Researcher: The target is a bacterial 3-keto-disaccharide hydrolase domain-containing protein.

Target sequence: MKIAFLSLCGFALALSSLSADEPTPPPGFRAIFNGRDLTGWHGLNPHSVVKLTGEKKDAALAKMREEFAAHWHVENGELVNIGTGPYATTDELFGDIEFLIEYKTVAKADSGIYLRGTPQVQIWDINQPDDPKKPDRHPNLGSGGLFNNTPKTPGRDPLVLADKPFGEWNSFRIRQIGDRTWVWLNDKLVVDGAVMENFWDRTQPLAATGPIMLQTHGGEIRWRNLFVREIGKEEAAKILSEK

Starting minibinder sequence: DLEGVEIEDLEYGGIKYRLYAKLATNKKTGRKYHDAYLEALETGGTFDMKLYGDPEYDMEDIFDMIMR

Computed backbone of the complex, before any changes:
């Protein structure tokens, strides 16, 4: 018995319980959410800090970090947003990656996954009718499209409807190499290597690196099994040559 | 203020914003859009964009399109 690491079986059981909450990544991936607390994540409202620099930016970021835990929590291995507050934002920055994430929503819930701090892989309630006041919105076509792309450009609308019903876990696989983005929803390809536009400034390329962000948009959403794998230069070149 | 620009203060995620918007027309396509500018009042952050939607959008509709 290894008394030196815990001194008691009770500590070993407590550590095992904490370890049981941590997600197990597939081979080659690593977890970016520990399943236990908000470590590695902070709150950010990107619209409020775009083009902000220096001390003003630092102050805004500090305030959003203070507010984060009032709107996001961890429950039974799940990262939960109550539908309000700043977006959950990774402390780590990412470039070329494969990203795996699962989500579960309720009726009328909405969200999105930002890549390199840029919106977004869209999640919505697919039972919404088209709204003639919002002609660039087609929720009945499904989730996973690059919603902030210019309307009628590749990847803006998903290729197929692949959403599962509310209360069921949906699974994304997202690959991004530079601005080229692939999205699988529930193992169905919904975006096939489309360019993700830089929503913040369409005259500029996407940043070389940036955070993953999980949007807050008015409904409860639960996330789990958040895994990344960095794509090396040789693999990236091979994938891009096949397009 | 600026000619034809509507201004409204709005809140999202506990942050107060000032939205400036006016209706404009894309000269190549004839499509209407809102030229929008957003200022986060508590931070000084700003950005702008062209928003294509219903020309009859009110300021809350425009803000929702930005904040999505």
């Amino acid at each position: 018995m290894k008394i030196a690491f815990l001194s008691l079986c009770g500590f070993a059981l407590a550590l095992s319980s904490l370890s049981a909450d941590e997600p197990t990544p597939p081979p080659g991936f690593r977890a970016i959410f520990n399943g236990r607390d908000l470590t590695g994540w902070h709150g950010l409202n990107p619209h409020s800090v775009v083009k902000l620099t220096g001390e003003k930016k630092d102050a805004a970021l500090a305030k959003m970090r203070e507010e984060f835990a009032a709107h996001w929590h961890v429950e039974n291995g799940e990262l939960v947003n109550i539908g309000t507050g700043p977006y959950a934002t990774t402390d780590e920055l990412f470039g070329d990656i494969e990203f795996l994430i699962e989500y579960k929503t309720v009726a009328k819930a909405d969200s999105g996954i930002y890549l390199r701090g840029t919106p977004q892989v869209q999640i919505w309630d697919i039972n919404q009718p088209d709204d003639p006041k919002k002609p660039d919105r087609h929720p009945n076509l499904g989730s996973g499209g690059l919603f902030n792309n210019t309307p009628k450009t590749p990847g803006r609308d998903p290729l197929v409807l692949a959403d599962k019903p509310f209360g069921e876990w949906n699974s994304f696989r997202i690959r991004q190499i530079g601005d080229r983005t692939w999205v699988w929803l529930n193992d169905k390809l919904v975006v096939d290597g489309a360019v993700m536009e830089n929503f913040w400034d369409r005259t500029q390329p996407l940043a070389a690196t940036g955070p993953i962000m999980l949007q807050t948009h008015g409904g409860e959403i639960r996330w789990r099994n958040l895994f990344v794998r960095e794509i090396g230069k040789e693999e990236a070149a091979k994938i891009l040559s096949e397009k | 203020d600026l000619e034809g620009v509507e201004i409204e203060d709005l809140e999202y995620g506990g942050i107060k914003y000032r939205l400036y918007a006016k209706l404009a027309t894309n000269k190549k396509t004839g499509r209407k859009y809102h030229d929008a500018y957003l200022e986060a009042l508590e931070t000084g952050g700003t950005f702008d964009m062209k928003l294509y939607g219903d020309p009859e959008y009110d300021m809350e509709d425009i803000f929702d399109m930005i904040m999505r």

Modeller: All structures and binding effects here are computed predictions, not experimental measurements.

Researcher: The first trial changes the binder from A to N at position 40 and E to K at position 42. A40, in strand 3, rests against target S48, while loop residue E42 only grazes target K63. What happens?

Modeller: The modelled interaction gets much weaker, and the binder has no reliable placement. Asparagine may crowd a space suited to alanine, or lysine may repel target K63, but the trial cannot separate the two.

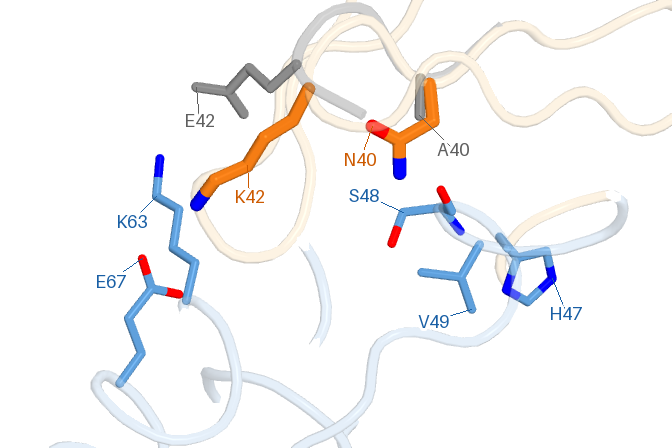
A to N at position 40 and E to K at position 42, overlaid on the parent pose, with old side chains gray, new ones orange, and target residues including S48 and K63 blue. These views use one predicted model apiece and draw its polar contacts as dashes; the text counts only contacts that most of the models share.

Researcher: Next come D to P at position 48 and D to N at position 64. Binder D48, in strand 4, forms a salt bridge with target K51, and D64, in the helix, pairs with target K134 and R137.

Modeller: This pair greatly weakens the modelled interaction, leaving no trustworthy pose. Both mutations remove a negative charge facing positive target residues. Proline also lacks a backbone amide hydrogen and could disrupt the strand.

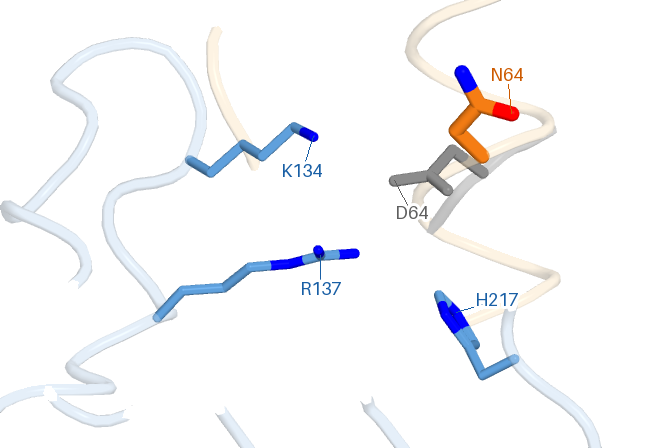
D to N at position 64, superimposed on the parent pose near target K134, R137 and H217.

Researcher: What if D to N at position 64 comes with Y to N at position 52? Binder D64 has those salt bridges, and Y52, in a loop, just brushes target D136.

Modeller: The modelled interaction is weaker, and the new contacts are uncertain. Losing the charge at position 64 is a plausible cause shared with the previous trial, although neither tests it alone.

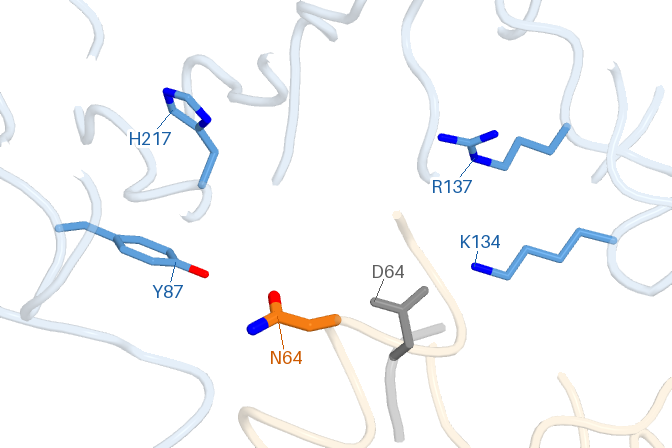
D to N at position 64, with target Y87, K134, R137 and H217.

Researcher: And E to I at position 42 alone, replacing the glutamate that skims target K63?

Modeller: The modelled interaction becomes far weaker, with no dependable pose. That faint contact does not explain so large an effect. Glutamate might provide longer-range attraction or help the binder loop keep its shape.

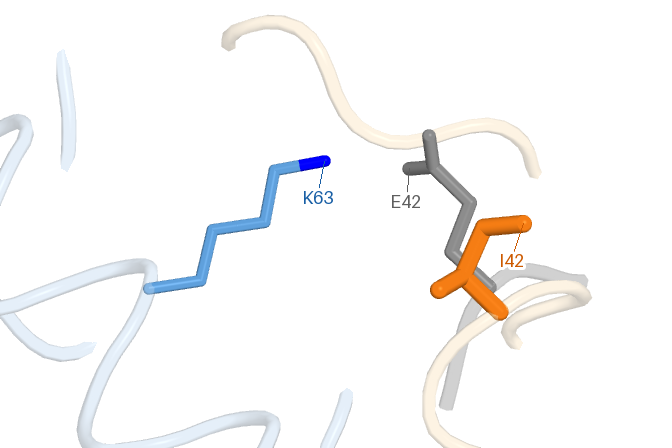
E to I at position 42, laid onto the parent pose beside target K63.

Researcher: In the binder's helix, D61 lies just within reach of target K133. How does D to E at position 61 fare?

Modeller: Predicted strength is essentially unchanged. The longer side chain lies against target K133, while binder Y57 loses its packing with target K134, so the effects may cancel. The starting design remains the parent sequence.

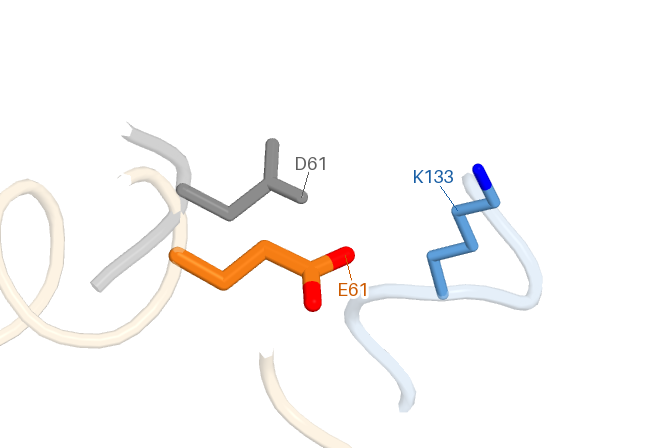
D to E at position 61, next to target K133.

Researcher: The next trial is D to N at position 54. This binder loop residue has only glancing contact with target P132, K133 and P135.

Modeller: The modelled interaction gets stronger, and N54 enters the parent sequence. It forms a hydrogen bond to the backbone of target K133. Unlike aspartate, asparagine can donate a side-chain hydrogen bond, which may suit this loop better. Elsewhere, binder R68 gains a backbone hydrogen bond to target N148, while binder I15 loses contact with target S48 and binder D64 loses its bridge to target R137.

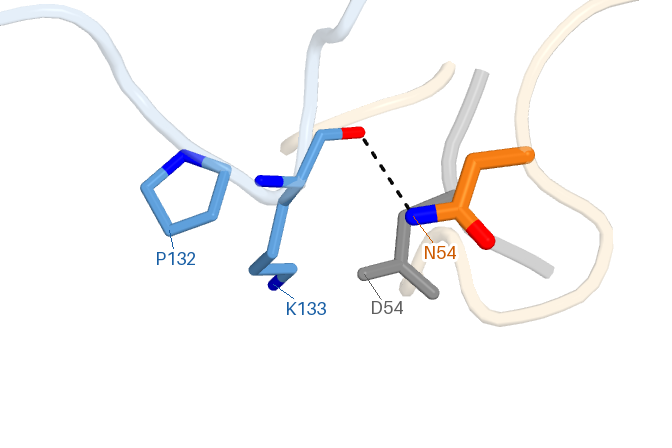
D to N at position 54, with target P132 and K133.

Researcher: Binder Y17, in strand 2, lies against target H47 and S48. What does Y to R at position 17 do?

Modeller: It makes the modelled interaction much weaker, and no convincing arrangement emerges. The flat aromatic ring probably provides a packing surface that a flexible, charged arginine cannot replace.

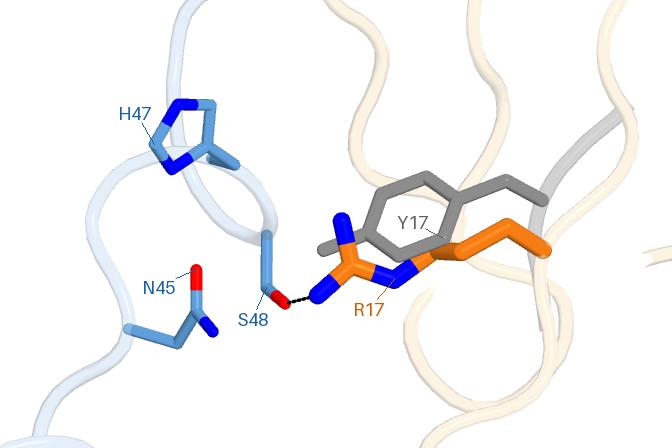
Y to R at position 17, near target N45, H47 and S48.

Researcher: How about G to N at position 13? That glycine sits in a binder loop, lightly touching target N45, G85 and P86.

Modeller: A stronger modelled interaction results, so N13 joins N54 in the parent sequence. The asparagine nestles against target G85 and hydrogen bonds to its backbone, apparently spanning a gap that glycine leaves open. Binder I15, F47 and N54 also gain packing with target S48, V50 and P135, respectively, though the bond from binder R68 to target N148 disappears.

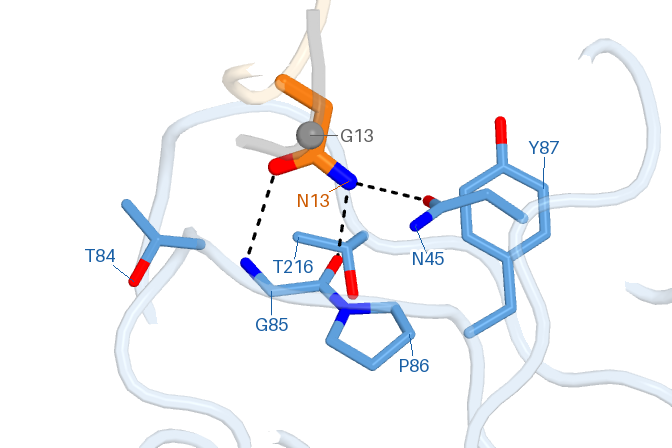
G to N at position 13, among target residues including N45, G85 and P86.

Researcher: Now A to N at position 40 is paired with Y to W at position 52. Binder A40 sits against target S48, and Y52 skirts target D136, T150 and P151.

Modeller: The modelled interaction weakens sharply, and the pose is unresolved. Both trials containing N40 fare badly, which suggests that the site needs a small residue. Each includes another mutation, however, and the bulky tryptophan could also be responsible here.

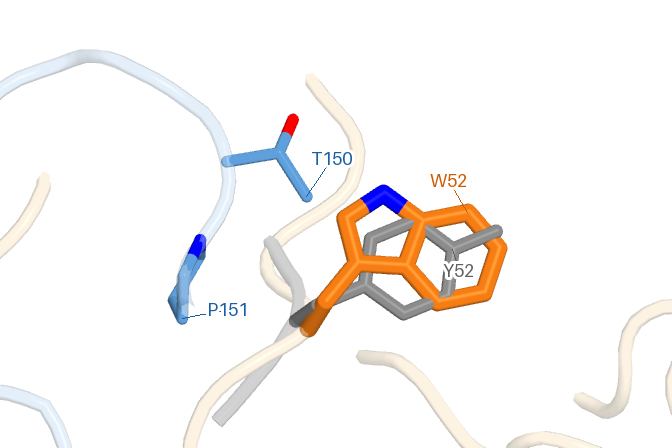
Y to W at position 52, overlaid on the parent pose by target T150 and P151.

Researcher: Binder M67, at the end of the helix, leans on target H47. What follows from M to Y at position 67?

Modeller: The modelled interaction is far weaker. Y67 makes a backbone hydrogen bond to target Q215, but the packing with H47 is gone. Binder Y12 and Y57 lose hydrogen bonds to target Y87 and D136, respectively, and binder Y17 comes away from target S48. The rigid ring may fit poorly where methionine can bend, shifting other parts of the interface.

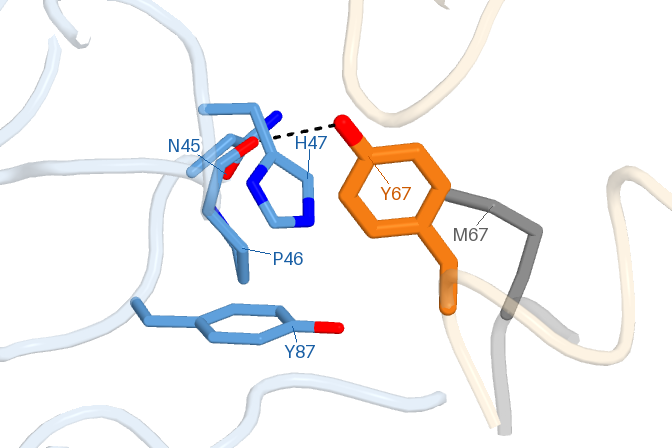
M to Y at position 67, with target N45, P46, H47 and Y87.

Researcher: Next are D to T at position 58 and D to A at position 64. In the parent sequence, loop residue D58 forms a salt bridge with target K133, as D64 does with target K134.

Modeller: Together they leave the modelled interaction much weaker, without a credible pose. Removing acidic partners for neighbouring target lysines is the likely reason, though the share due to each mutation is unknown.

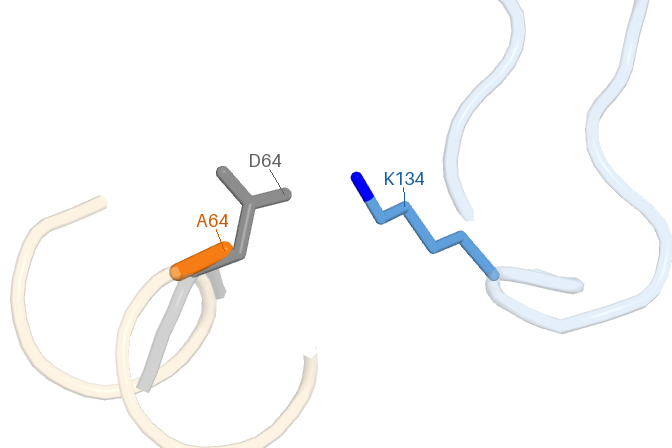
D to A at position 64, beside target K134.

Researcher: What about N to H at position 13, where the binder's asparagine touches target G85 and bonds to its backbone?

Modeller: The modelled interaction stays about level. Histidine still contacts target G85, but also reaches T216 and hydrogen bonds to that backbone instead. Either polar side chain seems able to find a backbone partner here. The parent sequence keeps N13.

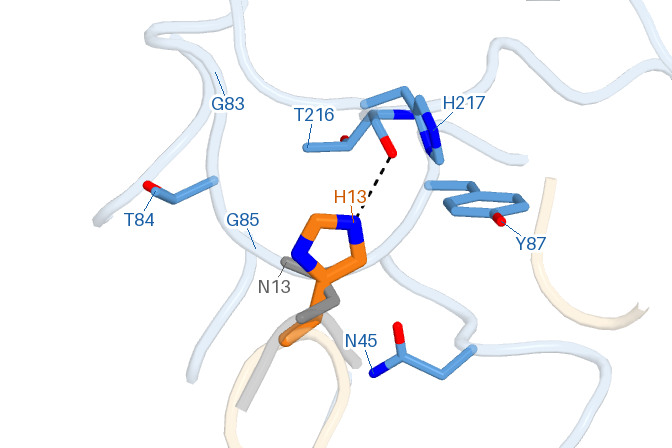
N to H at position 13, with target residues including G85, Y87 and T216.

Researcher: Then there is Y to K at position 52, replacing the tyrosine at the fringe of target D136, T150 and P151.

Modeller: Predicted strength hardly moves. Lysine forms a salt bridge with target D136, while binder Y57 gives up its hydrogen bond to D136 for packing and a backbone bond with target K133. Binder I15 and N54 lose packing with target S48 and P135, respectively. The new charge pair may simply offset those losses, and Y52 stays.

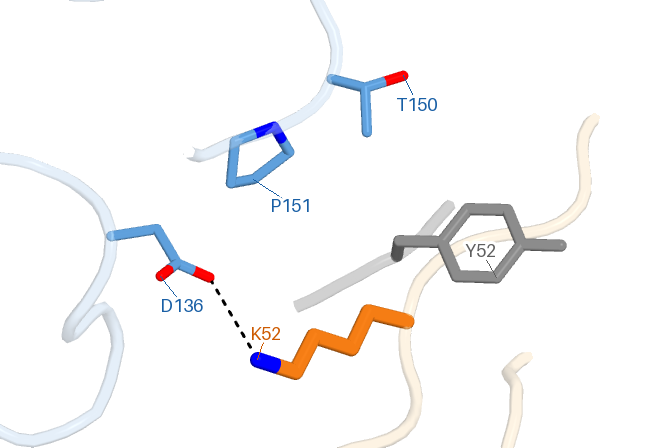
Y to K at position 52, near target D136, T150 and P151.

Researcher: How does D to E at position 64 compare, given the aspartate's salt bridge with target K134?

Modeller: The modelled interaction holds steady. Glutamate makes the same bridge, suggesting that an acid of either length serves. The parent sequence retains D64.

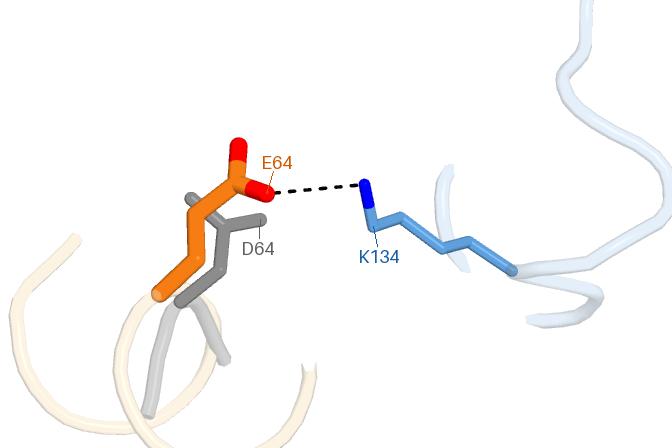
D to E at position 64, next to target K134.

Researcher: Consider M to I at position 49 with M to E at position 65. Binder M49, in strand 4, contacts target F199, and M65, in the helix, rests on target F147.

Modeller: The modelled interaction gets stronger, and both mutations are carried forward. I49 keeps the contact with target F199 and adds R202, while E65 forms a salt bridge with target R137. Binder Y57 loses its hydrogen bond to target D136. Branched isoleucine suits a strand, and glutamate complements a positive patch, so either or both could account for the gain.

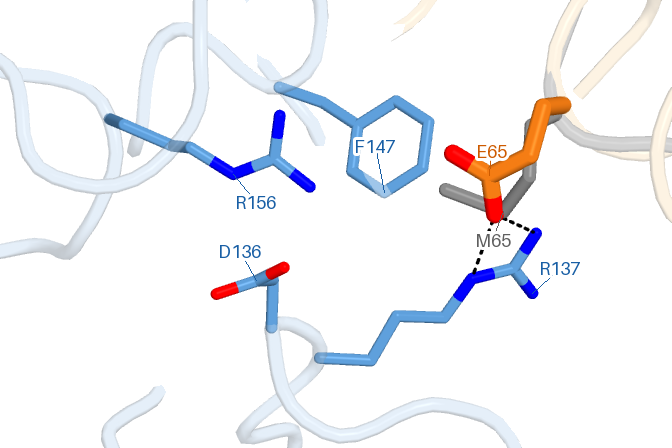
M to E at position 65, with target D136, R137, F147 and R156.

Researcher: Which design is best overall?

Modeller: The one combining G to N at position 13, M to I at position 49, D to N at position 54 and M to E at position 65. Its modelled interaction is much stronger than the starting design's, and its interface is predicted with confidence.

Final sequence: DLEGVEIEDLEYNGIKYRLYAKLATNKKTGRKYHDAYLEALETGGTFDIKLYGNPEYDMEDIFDEIMR

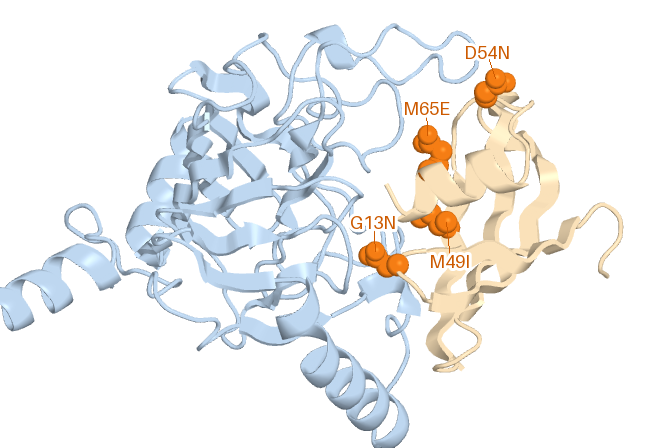
The whole final complex, with the target pale blue, the binder pale orange and side chains that differ from the start as orange spheres.

Researcher: So what does this target want from a binder?

Modeller: The predictions favor acidic side chains facing the target's K133, K134 and R137, supplied by binder D58, D61, D64 and E65. They also favor polar loop residues that reach the target backbone: asparagine at position 54, and asparagine or histidine at position 13.

For packing, they favor aromatic Y17 and flexible M67 against target H47, and probably a small residue at position 40 against target S48. Hydrophobic binder F47 and I49 cover the area around target F199. Binder Y12 bonds to target Y87, binder D48 pairs with target K51, and binder R68 pairs with target D110 while lying against W124 and F147, although no trial isolates their contributions.

The predictions argue against arginine at binder position 17, tyrosine at 67 and isoleucine at 42, where glutamate is best kept despite its slight contact. With less certainty, because the mutations come in pairs, they also discourage asparagine at 40, proline at 48 and removing the negative charge at 58 or 64.